Interviewer: The target is a GspB C-terminal domain-containing protein of the type II secretion system, from Burkholderiales: MDPAPAPTPSSKVPTLAELPDDVRRSLPSLSVSGAMYSDSPANRMLLINNRVFHEGDQPVAGLVLEEIRLKSAVFRYRGTRYAVSY

The starting binder is an antibody Fv: VH: EVQLVESGGGLVQPDGSLRLSCAVSGYISEKIYSMNWIRQTPGKGLEWVASVFSFGAKYYNPSVKGRITISRDGSKNTFYLQMNSLRAEDTAVYYCAKGSVLQGMLVIDVWGQGTLVTVSS VL: DIQLTQSPSSLSASVGDRVTITCRASKSLSFAGSNSLNWYQQKPGRAPKLLIYAASNLQSGVPSRFSGSGSGTDFTLTISSLQPEDFATYYCQQNLTPLTTFGQGTKVEIK

Predicted starting complex, target first:
Amino acid sequence: MDPAPAPTPSSKVPTLAELPDDVRRSLPSLSVSGAMYSDSPANRMLLINNRVFHEGDQPVAGLVLEEIRLKSAVFRYRGTRYAVSY
Amino acid sequence: EVQLVESGGGLVQPDGSLRLSCAVSGYISEKIYSMNWIRQTPGKGLEWVASVFSFGAKYYNPSVKGRITISRDGSKNTFYLQMNSLRAEDTAVYYCAKGSVLQGMLVIDVWGQGTLVTVSS
Amino acid sequence: DIQLTQSPSSLSASVGDRVTITCRASKSLSFAGSNSLNWYQQKPGRAPKLLIYAASNLQSGVPSRFSGSGSGTDFTLTISSLQPEDFATYYCQQNLTPLTTFGQGTKVEIK
């Protein structure tokens, strides 16, 4: 087995503030109020507008919640990845 | 069935302090995702005061301007509301109320009986 | 800050009447295909009780004469045939963000 899994393209993901202005304006506006992290992926959850989402969910059309980390969450919208800190 | 019991209310002088407690007991069929403090002036409406989420985030009504702190003990069975610099307008019945997830949405579904705080002039 | 305005502030009604209470939000409560608007009943000297969540979902144990409707900014609680135990104050509540707010309440009194 190759011991080097792709370690984390998500660890280099730009924040909202780091995105170009035109890209940032095209993103859906969401209120992320917090997350519950777990070593078990099925138990990870993110509260967006007080609704529960899990990794892989689409809170709005075209927006994928890719990863829930301890202090941030990674989203993908139409090929653009970005992180929201909490 | 989950039961919430508030305690710690009473008469307090202006600019005084008081700590309210919310004890959780009974069978919990769903996770407690938040604990919320809501107050009600006698004969008037409901006003949200503060919330703490199961992941630790805390939120406060801007009207309480850092005079109020919500917390929980390490056992997760008791929640507290520390109230400082109390004013006459803080006179109210204080409820604790738990948040559950219903159909993917956080909803405040179970309330305690309330505890009265009276700030005398 | 999302304000909720209920109408009317109070009403008098007889047993058997159809009662309608409205709640208007200062901004849309729609998100992800549903609305973050809940309804509570409070009887004198008692804690509030959840009736309706997400605008139209009836909480377990709540009689079917209660229903909720509406979307966006305009919401309605309906009691189809008022019963003696329904005389109470009703509150709407928005939970779109962690900074939750309540309407001012609607008192339903016996005529």

How does it sit?

Designer: Heavy CDR2 lies against target Ser33 to Ala35 and Leu47, while heavy CDR3 pairs with the backbone of target Asn50 and Val52. Light CDR1 and CDR3 gather around target Asn49 to Arg51. Structures and outcomes alike are computed, with each effect judged by a prediction model's interface score and nothing measured in a lab. Numbering is sequential along each chain, and residues not marked heavy or light are the target's.

Interviewer: What does the first round, light Ala32Ser, do?

Designer: The alanine rests against target Phe53. The variant is far superior by the score and becomes the best design so far. Serine hydrogen-bonds to the backbone of Pro59, probably anchoring its loop, and the backbone of light Leu96 gains a bond to Asn49.

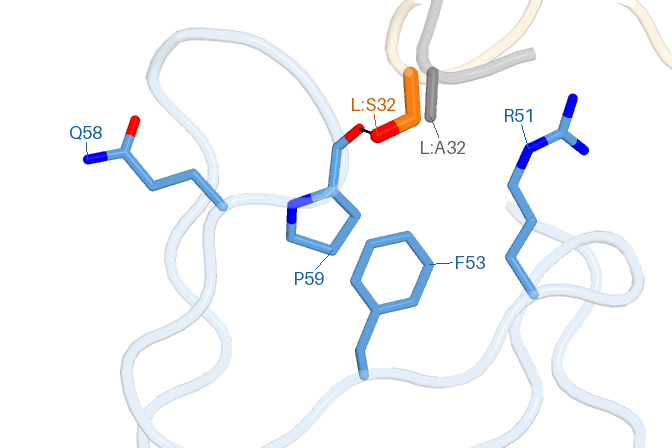
Light Ala32Ser near target Arg51, Phe53 and Pro59, with the old side chain gray, the new one orange and target residues blue. Only one of the repeated predictions is pictured each time, with dashes for its possible hydrogen bonds; a bond that most other predictions lack is treated as absent in the text.

Interviewer: And heavy Met105Ser?

Designer: Methionine lies along target Arg51. Serine is far inferior by the score. The complex cannot be modelled confidently, so its contacts are unknown, but serine may be too short to cover the arginine.

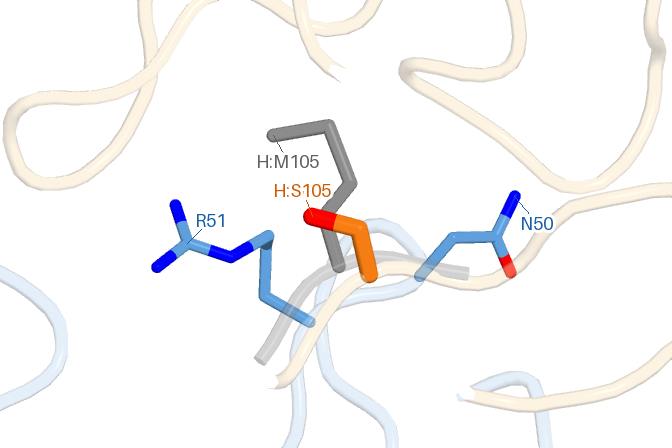
Heavy Met105Ser beside target Asn50 and Arg51.

Interviewer: What about heavy Phe53Val/light Leu96Phe?

Designer: The phenylalanine touches target Ser33 and Leu47, and the leucine's backbone bonds to Asn49. By the score, this pair is far inferior. Valine only grazes Leu47, the new ring leans on Asn49 without that bond, and light Thr97 loses its bond to Asn50. Either substitution could be responsible.

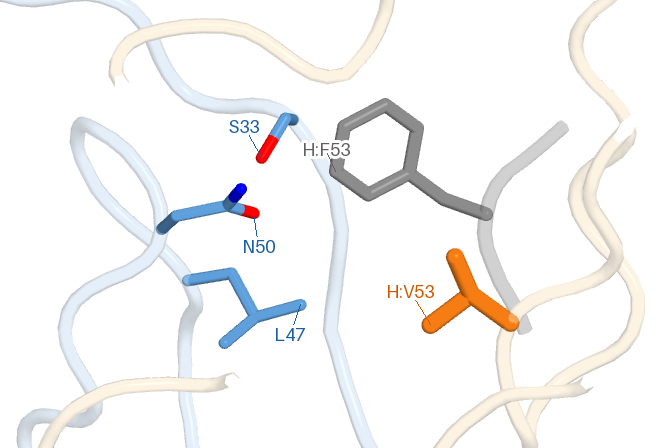
Heavy Phe53Val with target Ser33, Leu47 and Asn50.

Interviewer: How does light Phe31Ile fare?

Designer: The ring nestles among target Leu30, Ile48, Asn49, Arg51, Phe53 and Val60. Isoleucine scores as far inferior, and no reliable placement emerges. A smaller, branched side chain probably cannot fill this largely hydrophobic patch.

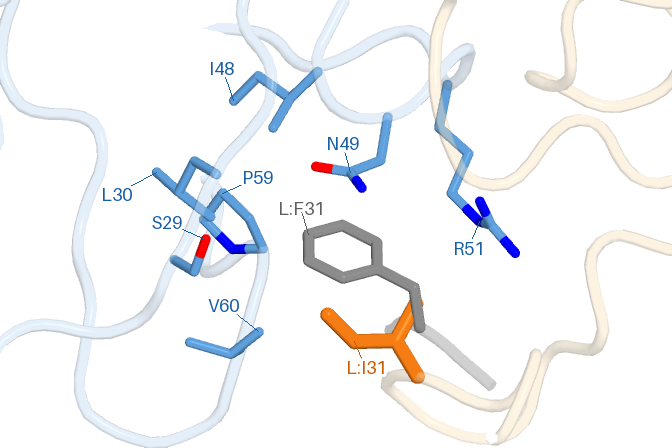
Light Phe31Ile, laid onto the earlier design's pose, among target Leu30, Ile48, Arg51 and Val60.

Interviewer: And heavy Gly104Arg/Met105Leu?

Designer: Glycine pairs backbone to backbone with target Val52, and methionine covers Arg51. The result is far inferior by the score. Both interactions persist, and the new arginine adds a salt bridge to Asp57, so the contacts do not explain the drop.

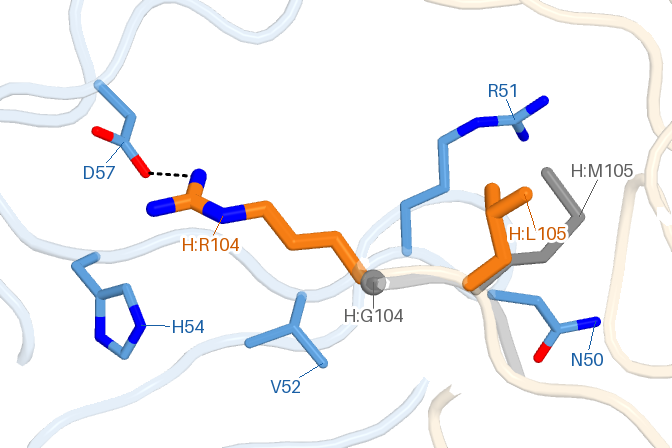
Heavy Gly104Arg/Met105Leu near target Arg51, Val52 and Asp57.

Interviewer: What happens with heavy Gly104Met?

Designer: Again, the glycine offers only its backbone bond to target Val52. Methionine is inferior by the score. It keeps the bond and leans on Val52, while light Thr97 leaves Ser31. The added bulk may shift the fit.

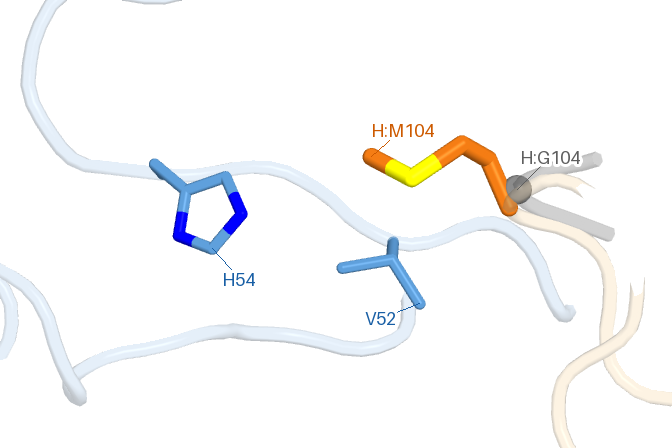
Heavy Gly104Met beside target Val52 and His54.

Interviewer: And heavy Leu106His/light Leu96Tyr?

Designer: The heavy leucine touches target Asn50 and pairs with its backbone, while the light leucine's backbone bonds to Asn49. The score rates this round far inferior. Histidine adds hydrogen bonds to Asn50, but tyrosine trades the Asn49 bond for packing, and light Phe31 and light Ser34 lose backbone bonds to Arg51. Both aromatics tried at light 96 lose the Asn49 bond, a plausible cost, though neither is tested alone.

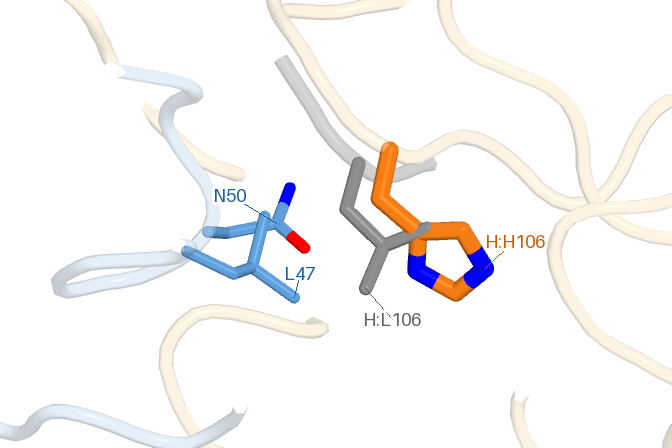
Heavy Leu106His with target Leu47 and Asn50.

Interviewer: What comes of heavy Phe55Asn/Met105Gln?

Designer: The phenylalanine spans target Gly34, Ala35, Met36, Met45 and Leu47, and the methionine meets Arg51. Together the substitutions are inferior by the score. Glutamine still reaches Arg51, but asparagine retains only Gly34. Lost hydrophobic coverage is a likely cause, although the effects cannot be separated.

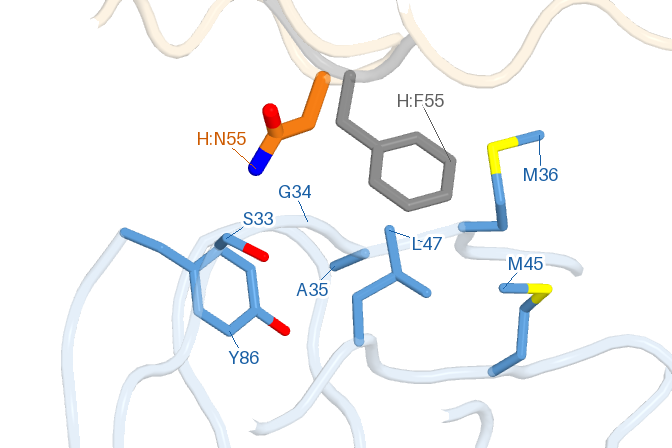
Heavy Phe55Asn near target Gly34, Ala35, Met36, Met45 and Leu47.

Interviewer: And heavy Phe53Thr/Tyr59His?

Designer: Both old rings touch target Ser33, and the phenylalanine also reaches Leu47. This pair is superior by the score and is carried forward. Threonine makes no lasting contact, histidine stays on Ser33, and light Pro98 now meets Ser33 too. Smaller side chains may let the neighboring loops settle, but neither earns the credit alone.

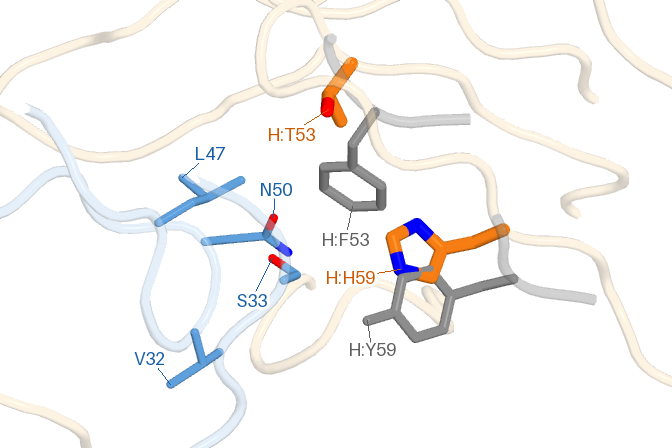
Heavy Phe53Thr/Tyr59His near target Ser33, Leu47 and Asn50.

Interviewer: How about heavy Gly104Leu/light Phe31Leu?

Designer: Glycine bonds to target Val52, and phenylalanine fills the patch around Ile48. Against the best design so far, the variant is far inferior by the score. The heavy leucine adds packing on Val52, but the light leucine gives up Ile48, Phe53, Pro59 and Val60. That fits a need for the ring, though the heavy substitution may contribute.

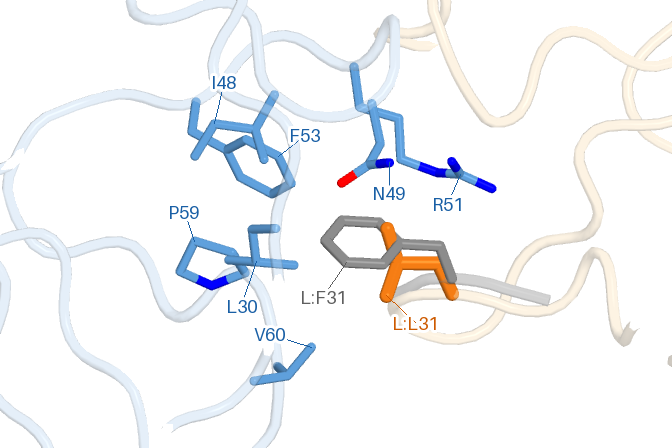
Light Phe31Leu among target Leu30, Ile48, Phe53, Pro59 and Val60.

Interviewer: And heavy Ser54Tyr?

Designer: Serine just brushes target Met36. The score is essentially unchanged, so serine stays. Tyrosine does settle against Met36, but that extra contact apparently adds little.

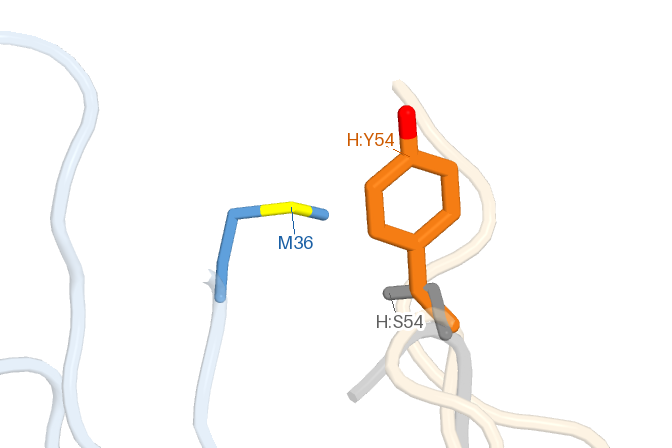
Heavy Ser54Tyr beside target Met36.

Interviewer: What does light Ser34Glu do?

Designer: Serine hydrogen-bonds to target Arg51 through both backbone and side chain. Glutamate proves far inferior by the score. A salt bridge replaces those bonds, and light Phe31 loses its backbone bond to Arg51 and its contact with Pro59. Precise bonding geometry seems to matter more here than opposite charge.

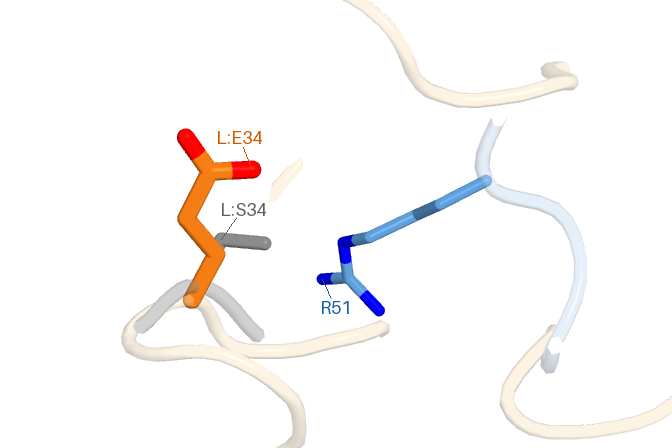
Light Ser34Glu beside target Arg51.

Interviewer: And heavy Lys31Arg/light Ser36Thr?

Designer: Lysine hardly reaches target Met36, while serine hydrogen-bonds to Arg51. By the score, the combination is far inferior. The new arginine rests on Met36, but threonine only skims Asn49 and Arg51. The missing hydrogen bond is a plausible cause, though it is not isolated.

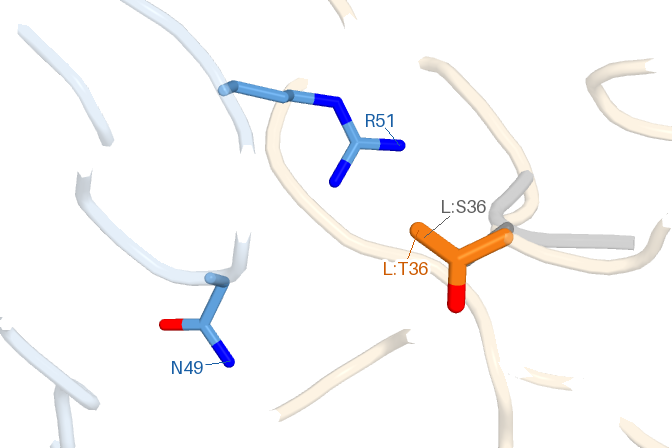
Light Ser36Thr with target Asn49 and Arg51.

Interviewer: How does heavy Phe55Leu fare?

Designer: The ring covers target Gly34 to Met36, plus Met45 and Leu47. Leucine is inferior by the score. It holds only Ala35 and Met36, suggesting that this surface needs breadth as well as hydrophobicity.

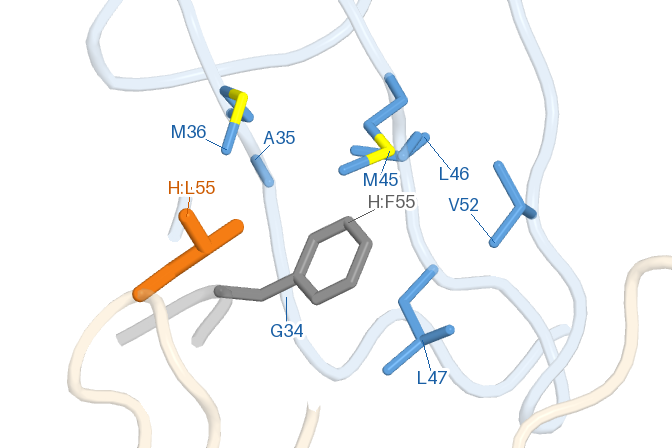
Heavy Phe55Leu near target Gly34, Ala35, Met36, Met45 and Leu47.

Interviewer: And heavy Gly104Asp/light Thr100Leu?

Designer: Glycine has its backbone bond to target Val52, and threonine has no consistent contact. The pair comes out superior by the score, and both join the best design so far. Aspartate keeps the bond, and leucine grazes Asn50. Elsewhere, heavy Phe55 gains backbone pairing with Ala35, heavy Tyr33 meets Met36 and heavy Ala57 meets Ser33, while some light-chain packing disappears. The benefit may come from this reseating, which either substitution could drive.

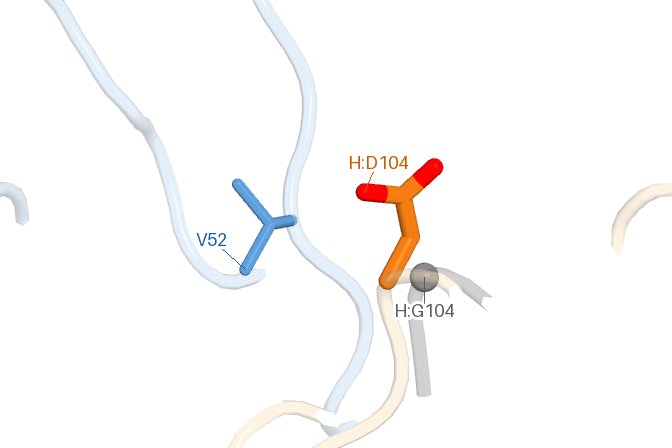
Heavy Gly104Asp beside target Val52.

Interviewer: What about heavy Thr53Arg/light Ser32Thr?

Designer: The heavy threonine brushes target Ser33, while the serine touches Phe53 and bonds to the Pro59 backbone. This variant is far inferior by the score. Arginine hydrogen-bonds to Ser33 and Asn50, but the Pro59 bond vanishes, as does the pairing of heavy Phe55 with Ala35. Those losses probably outweigh the new bonds.

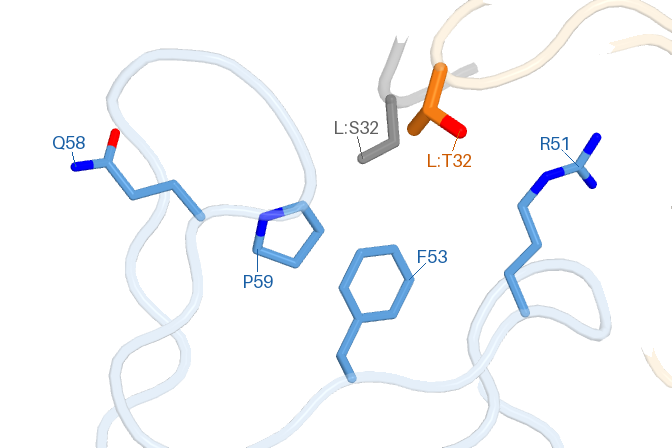
Light Ser32Thr near target Arg51, Phe53 and Pro59.

Interviewer: Which design is best overall?

Designer: The one carrying heavy Phe53Thr/Tyr59His/Gly104Asp and light Ala32Ser/Thr100Leu. It is far superior to the start by the score, and its interface is confidently predicted.

Its sequence is: VH: EVQLVESGGGLVQPDGSLRLSCAVSGYISEKIYSMNWIRQTPGKGLEWVASVTSFGAKHYNPSVKGRITISRDGSKNTFYLQMNSLRAEDTAVYYCAKGSVLQDMLVIDVWGQGTLVTVSS VL: DIQLTQSPSSLSASVGDRVTITCRASKSLSFSGSNSLNWYQQKPGRAPKLLIYAASNLQSGVPSRFSGSGSGTDFTLTISSLQPEDFATYYCQQNLTPLLTFGQGTKVEIK

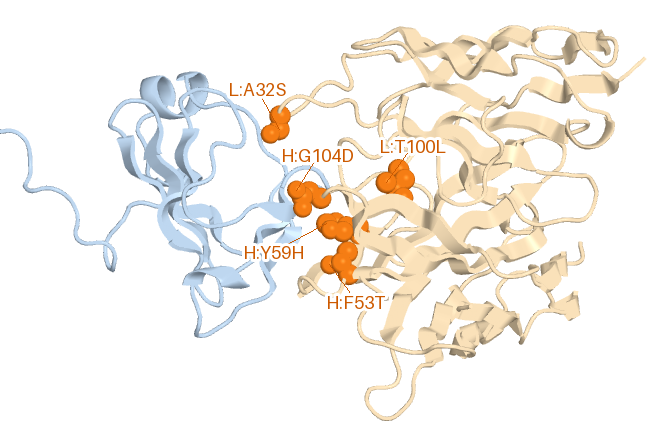
The whole final complex, with the target pale blue, the binder pale orange and side chains that differ from the start as orange spheres.

Interviewer: So what does this target want from a binder?

Designer: The predictions favor broad aromatic side chains on its hydrophobic patches: light Phe31 against target Leu30, Ile48, Phe53 and Val60, and heavy Phe55 across Gly34 to Met36, Met45 and Leu47.

They also favor small hydrogen-bonding residues in light CDR1, with light Ser32 reaching the Pro59 backbone and light Ser34 and light Ser36 holding Arg51. The long side chain of heavy Met105 covers that arginine. Backbone bonds complete the interface, from heavy 104 and 106 to Val52 and Asn50, and from light 95 to 97 to Asn49 and Asn50. Heavy Thr53 with heavy His59, and heavy Asp104 with light Leu100, are supported only as pairs.

The predictions argue against shrinking either phenylalanine, enlarging those serines or putting a large hydrophobic residue at heavy 104, and more tentatively against aromatics at light 96. Neither variant with a new salt bridge scores well, so an added contact should be weighed against the packing and backbone bonds it might disturb.